Client: The target is 1,4-dihydroxy-2-naphthoyl-CoA hydrolase from Synechococcus sp. Where does my 78-residue minibinder sit on it?

Target: MNAYPWLEIPRTVRFSDTDAAGVMHFQHLLGWCHQAWEDSLEQFGIPVGAVFPGGRSDQPSVALPIVHCHADFRAPMYVGDAAVIHLLPKRIDPGCFEVVSEISLNTQKVASGCLQHLAIDAVTRQRCSLPEPIERWIEASTLGQIQPL

Starting binder: GEVSIHLELENELGEIIEIDLTFPSSFLSTNQKPDPSVDDPLLDENALVEIIFKKDGDVSVEVESEIHDYEVTLEISN

The two are predicted to dock like this:
Amino acid sequence: MNAYPWLEIPRTVRFSDTDAAGVMHFQHLLGWCHQAWEDSLEQFGIPVGAVFPGGRSDQPSVALPIVHCHADFRAPMYVGDAAVIHLLPKRIDPGCFEVVSEISLNTQKVASGCLQHLAIDAVTRQRCSLPEPIERWIEASTLGQIQPL
Amino acid sequence: GEVSIHLELENELGEIIEIDLTFPSSFLSTNQKPDPSVDDPLLDENALVEIIFKKDGDVSVEVESEIHDYEVTLEISN
């Protein structure tokens, strides 16, 4: 039983993700990582307008720009492939976090990505603390990790 | 082998975004290597990055942003 269902996001490779030969463009991997994070927040119960600008609600006071990303492509993916994206969020410091996404086909890892976010005040662009909803999401997503004493 | 690409995108304010990609070199030698781009709506206010892989092994990068001017530093290892 998965105690963290919001950290396991299924996604099927769509034709729009692929070239004419049906092979997924590797540039879409980071977009998949970001969209999986958005889906995870929604499944956890965080409204879109609490975190992201441009919604129908009031704009968030804290922006979360990406300051680093990386992707590791191990095997190609093809249209129709049923992937599962496993999210591994991690707090880096009071104003910075990252989300690792591990992409698997039939339990075999085929790719991974990482998006590192920095919290800034949306108006002044000065570094600030993570928004409370993000803090709650990270904390809940890392509960049950046991450190040896 | 593997190909590793490291990009640094620096805007006019000195803010830096780092991008690291690693993939098998066979992705370059087949028709499975499509036109690359990074489409991230939160990547520095909708900056779009396109990485173009040429048959001679050269790589070029184009960055499009409505808000910032970016300078690009590119490093490739094989």

Consultant: Along an exposed strand. The binder's second strand makes backbone hydrogen bonds with target V67, C69, A71 and F73. Nearby, binder side chains gather around target F26, and two glutamates form salt bridges with target R125. All structures and outcomes here are computed, not measured.

Client: Quick check on the first trial, binder substitution T22S: gain, loss, or wash?

Consultant: A predicted wash. Serine keeps threonine's backbone bonds to target A71 and F73, although the pose shifts. The methyl group on this second-strand residue seems dispensable. Only improvements carry forward, so the starting design stays.

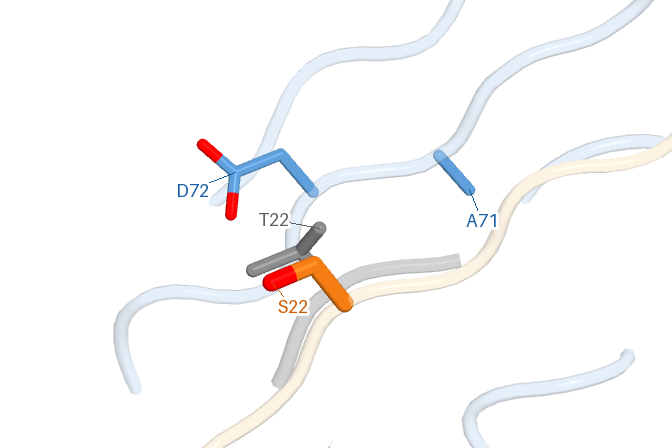
T22S beside target A71 and D72, with the old side chain gray, the new one orange and target residues blue. Each close-up shows one of several predicted models, with close polar atoms joined by dashes; some don't hold up in repeat predictions, and the text doesn't count them.

Client: Choose one label for I16F: beneficial, detrimental, or neutral.

Consultant: Neutral, as modelled. On the second strand, isoleucine grazes target V67, and the larger ring only brushes I66, V67 and H68. New contacts elsewhere bring no net benefit.

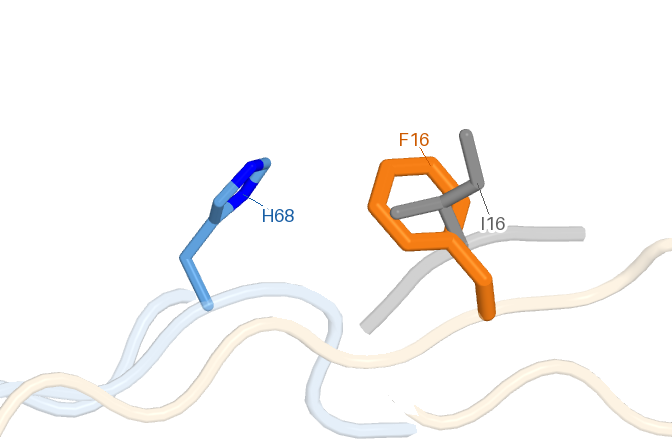
I16F beside target H68.

Client: What is the impact of T22P, P34L, D35E and P36I together?

Consultant: Predicted binding strength decreases. Originally, binder T22 pairs with the target strand, while the loop residues meet target H25, F26 and Q27. The variant has no reliable pose, and this trial alone cannot apportion blame.

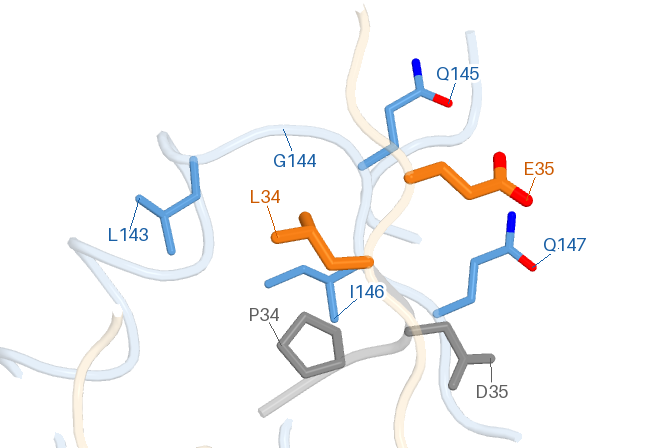
P34L and D35E near target L143 to Q147, with the old binder laid onto the new pose.

Client: Does T22P alone hurt or help?

Consultant: It hurts predicted binding. The new placement is uncertain, but proline lacks the amide hydrogen used in strand pairing. Since serine is tolerated, the likely problem is disruption of the backbone bonds to target A71 and F73.

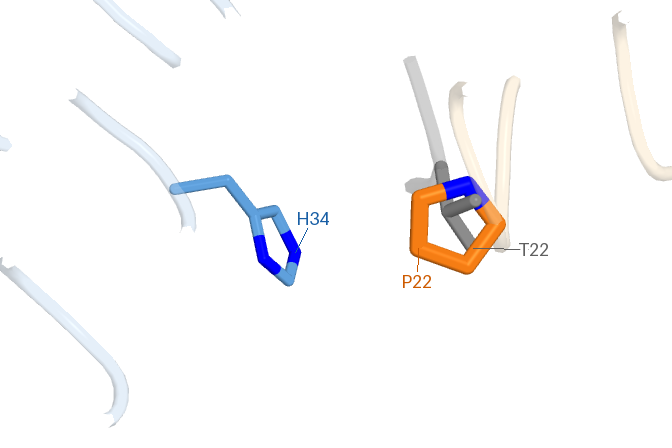
T22P near target H34, with the old binder overlaid on the new pose.

Client: Is combining D20Y, F23L, D35L and D40F bad news?

Consultant: Neither good nor bad, by prediction. Beforehand, binder D20 hydrogen-bonds to target H68, binder F23 rests against target F26 and F73, binder D35 bonds to target Q27, and binder D40 skims target I66. The variant cannot be placed confidently, so contacts don't explain the tie.

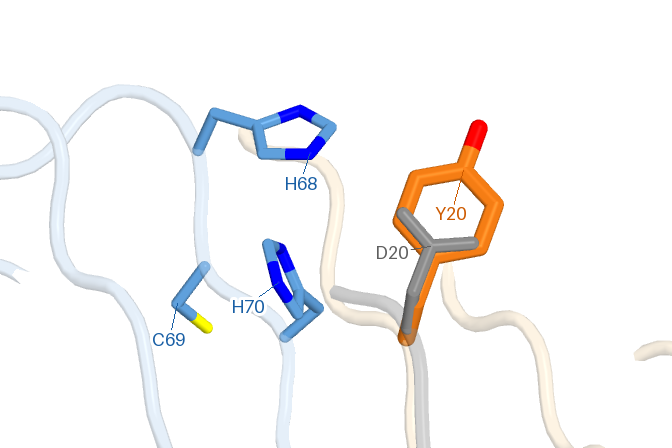
D20Y beside target H68, C69 and H70.

Client: Does P36G improve recognition of the target?

Consultant: No, predicted recognition is about the same. This loop proline lies against target F26 and Q27, which glycine hardly reaches. The binder shifts and its P34 settles against target F26, perhaps compensating.

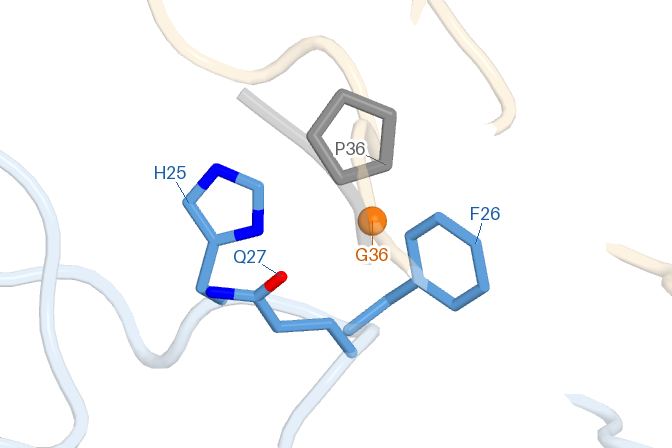
P36G beside target H25, F26 and Q27.

Client: I17V, D20H, K33Y and D40Y together: gain, loss, or wash?

Consultant: A computed wash. Of the original residues, only binder D20 is closely engaged, pairing with the target strand and contacting its H68 and H70. The new pose is too uncertain to say what replaces that.

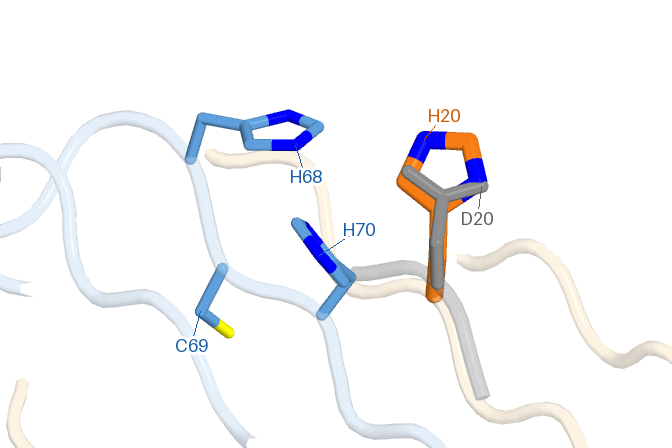
D20H beside target H68, C69 and H70.

Client: Would you label P34D beneficial, detrimental, or neutral?

Consultant: Neutral in the prediction. The loop proline lightly touches target H25 and Q27, while aspartate finds no steady partner. The pose shifts, trading some contacts for others.

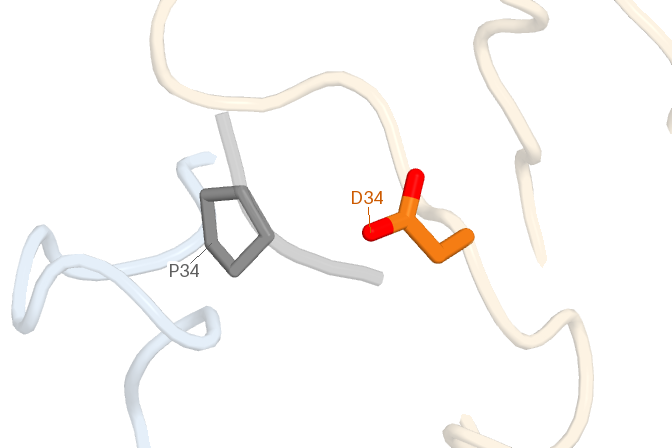
P34D, with the old binder laid onto the new pose and no target residue close enough to draw.

Client: How do F27Y, S29A, P36E and E45N together affect binding strength?

Consultant: Predicted strength increases slightly. The pose shifts, and binder position 27, in the first helix, moves from target F73 and P76 to F26. Binder position 29 has no steady contact either way. In the loops, P36E gives up packing against target F26 and Q27, and E45N exchanges its salt bridge to target R125 for glancing contact. Binder D44 now meets target P65. No single substitution can take the credit, and all four carry forward in the best design so far.

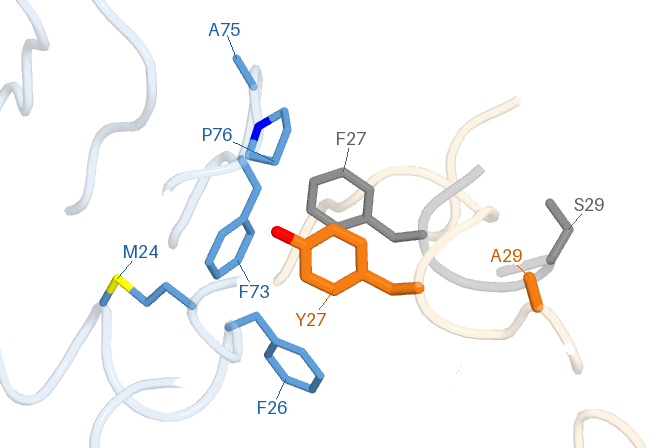
F27Y and S29A with target M24, F26, F73, A75 and P76.

Client: On that design, does K33E hurt or help?

Consultant: It is predicted to hurt. The loop lysine now lies against target A20, and the glutamate variant has no dependable pose. Either the shorter side chain or the reversed charge could be responsible.

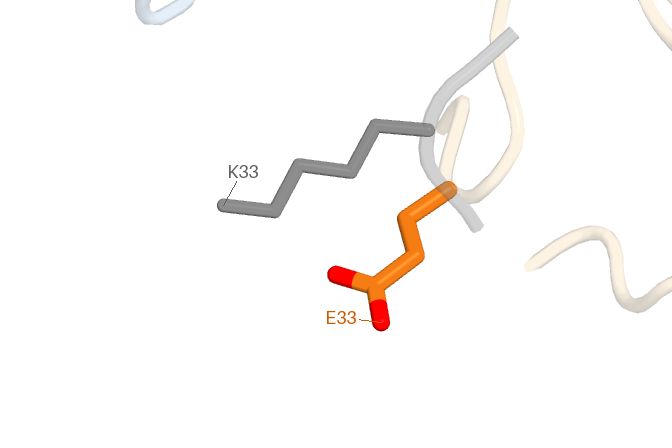
K33E, with the old binder overlaid on the new pose and no target residue within drawing range.

Client: Is D39P bad news for binding?

Consultant: Neither good nor bad, as computed. This third-strand aspartate just reaches target Q27, and proline makes no lasting contact. The shifted binder picks up contacts with target A20 and C69 without a net gain, so binder D39 stays.

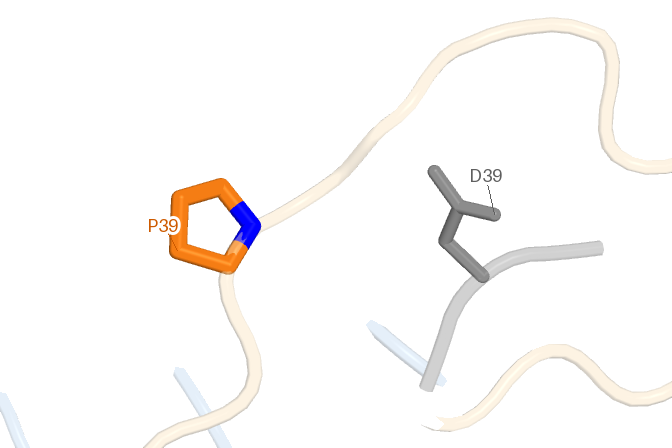
D39P, with the old binder laid onto the new pose and no target residue near enough to show.

Client: Does I17L improve recognition?

Consultant: No, modelled recognition is essentially unaffected. On the second strand, leucine fits against target I66 and V67, which isoleucine only grazes. Binder E18 loses its packing against target H68, however, and closer contact at one spot need not improve the whole.

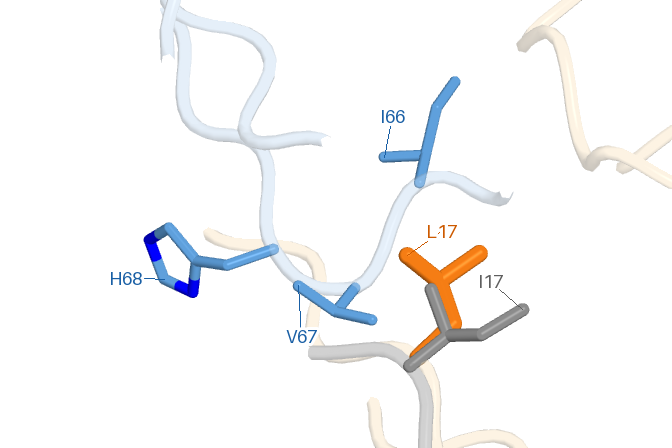
I17L beside target I66, V67 and H68.

Client: Quick check on I19Y: gain, loss, or wash?

Consultant: A predicted loss. Isoleucine on the pairing strand sits against target C69, and the tyrosine variant has no trustworthy pose. Its bulky ring and polar hydroxyl plausibly suit that hydrophobic spot poorly.

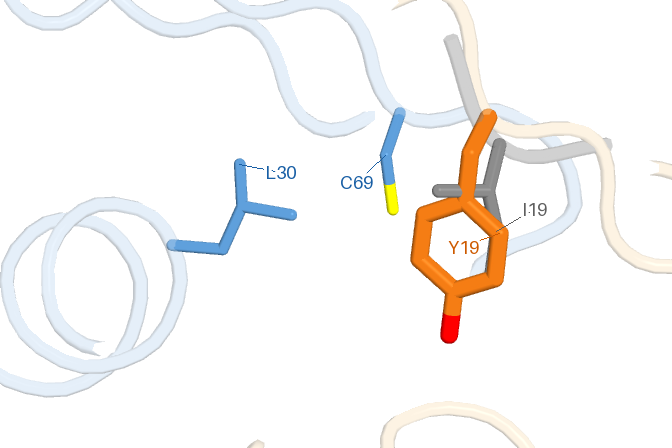
I19Y beside target L30 and C69.

Client: Choose one label for E18W, I19M, P24I and V38H together.

Consultant: Strongly detrimental, by prediction. All four original residues touch the target. Binder E18 pairs with target V67 and C69 and hydrogen-bonds to H68. Binder I19 and P24 meet target C69 and F73 respectively, and the binder's third-strand V38 covers target F26 and Q27. Disturbing both patches may be too much, but the new pose is unresolved and no culprit is isolated.

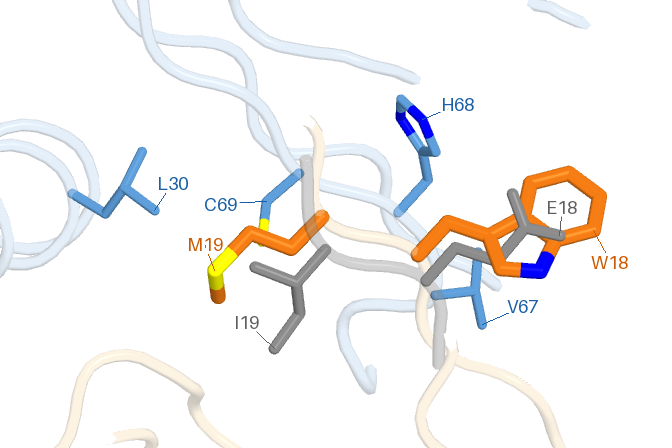
E18W and I19M with target L30, V67, H68 and C69.

Client: What is the impact of L13Q, E15Y, S37Q and L42W?

Consultant: Expected binding strength decreases. Binder L13 and S37 are marginal loop contacts, but binder E15 forms a salt bridge with target R125, and binder L42 leans on target I66. Losing the charge or crowding in tryptophan could each matter, though without a reliable pose both are guesses.

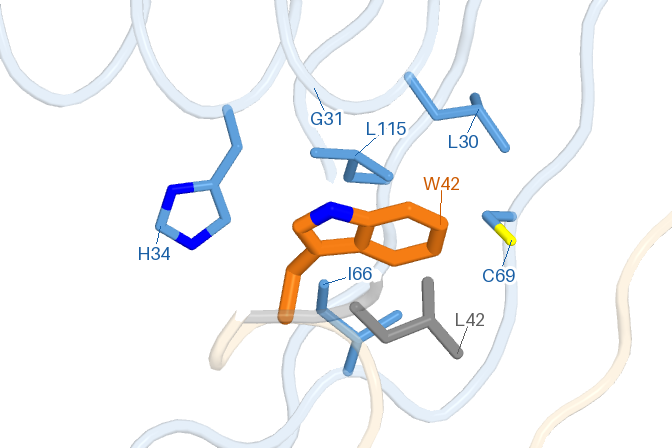
L42W with target L30, G31, H34, I66, C69 and L115.

Client: Does D40F alone hurt or help?

Consultant: It helps greatly in the prediction. The third-strand aspartate only skims target Q27 and L30, whereas phenylalanine packs against F26 and Q27. An aromatic ring probably suits that partly hydrophobic surface better than a charge that prefers water. Elsewhere, binder E36 and D44 gain hydrogen bonds to target H25 and H34 respectively, while binder L21 leaves target F26.

D40F and D40Y bring no gain in the earlier combinations on the starting design, so the benefit apparently depends on the surrounding sequence. D40F joins the best design so far.

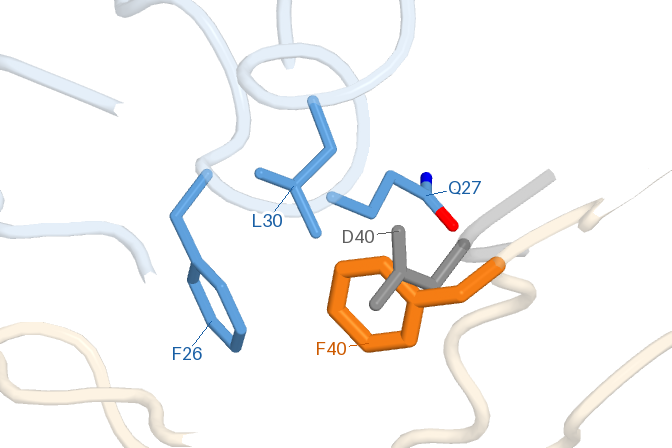
D40F beside target F26, Q27 and L30.

Client: Is D39P bad news on this background?

Consultant: No, it is predicted to be slightly good news, and it is kept. Aspartate's backbone hydrogen bond to target Q27 gives way to proline packing there, and binder Q32 replaces binder E36 as a partner for target H25. Since the same substitution is neutral before D40F, proline may be useful for steadying the neighbouring phenylalanine.

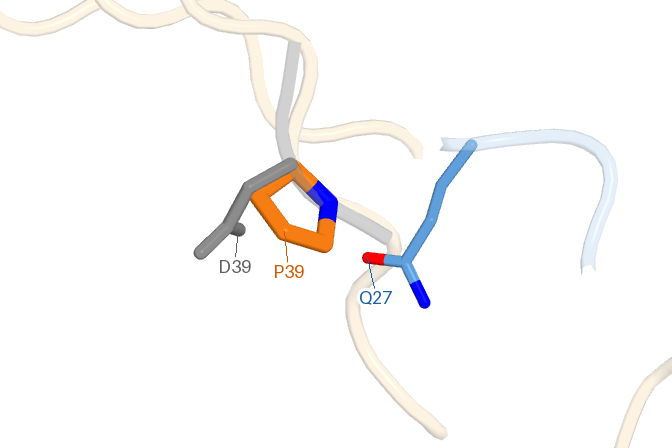
D39P beside target Q27.

Client: Which design is best overall?

Consultant: The one carrying F27Y, S29A, P36E, D39P, D40F and E45N. It is predicted to bind far better than the start, with a confidently modelled interface.

Final binder: GEVSIHLELENELGEIIEIDLTFPSSYLATNQKPDESVPFPLLDNNALVEIIFKKDGDVSVEVESEIHDYEVTLEISN

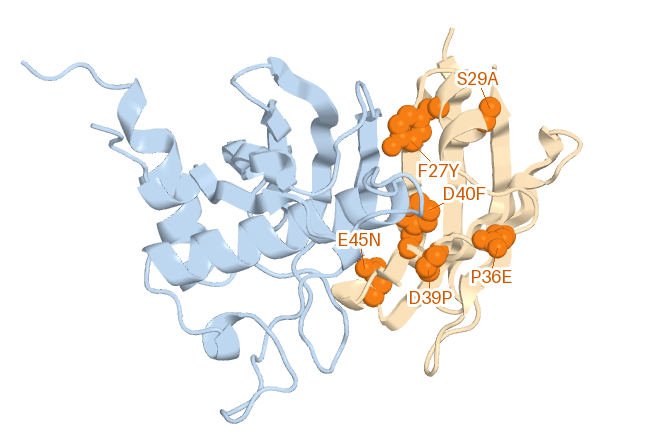
The final complex, with the target pale blue, the binder pale orange and side chains that differ from the start as orange spheres.

Client: What does this target want from a binder?

Consultant: The predictions favor a strand whose positions 18, 20 and 22 pair with the backbone of target V67, C69, A71 and F73. Threonine or serine serves at binder 22, and isoleucine at 19 suits target C69. The best design also keeps an acid at 15 facing target R125, though no trial tests that alone.

They also favor hydrophobic cover around target F26 and Q27. Phenylalanine at binder 40 has the clearest support, with a small benefit from proline at 39 once it is there. Binder Y27, L28, V38 and F53 complete the cluster around target F26.

They argue against proline at binder 22, tyrosine at 19 and glutamate at 33, and suggest caution in replacing several established contacts at once. Extra contact at binder 16 or 17 offers little, but a neutral substitution can deserve another trial after its neighbour changes.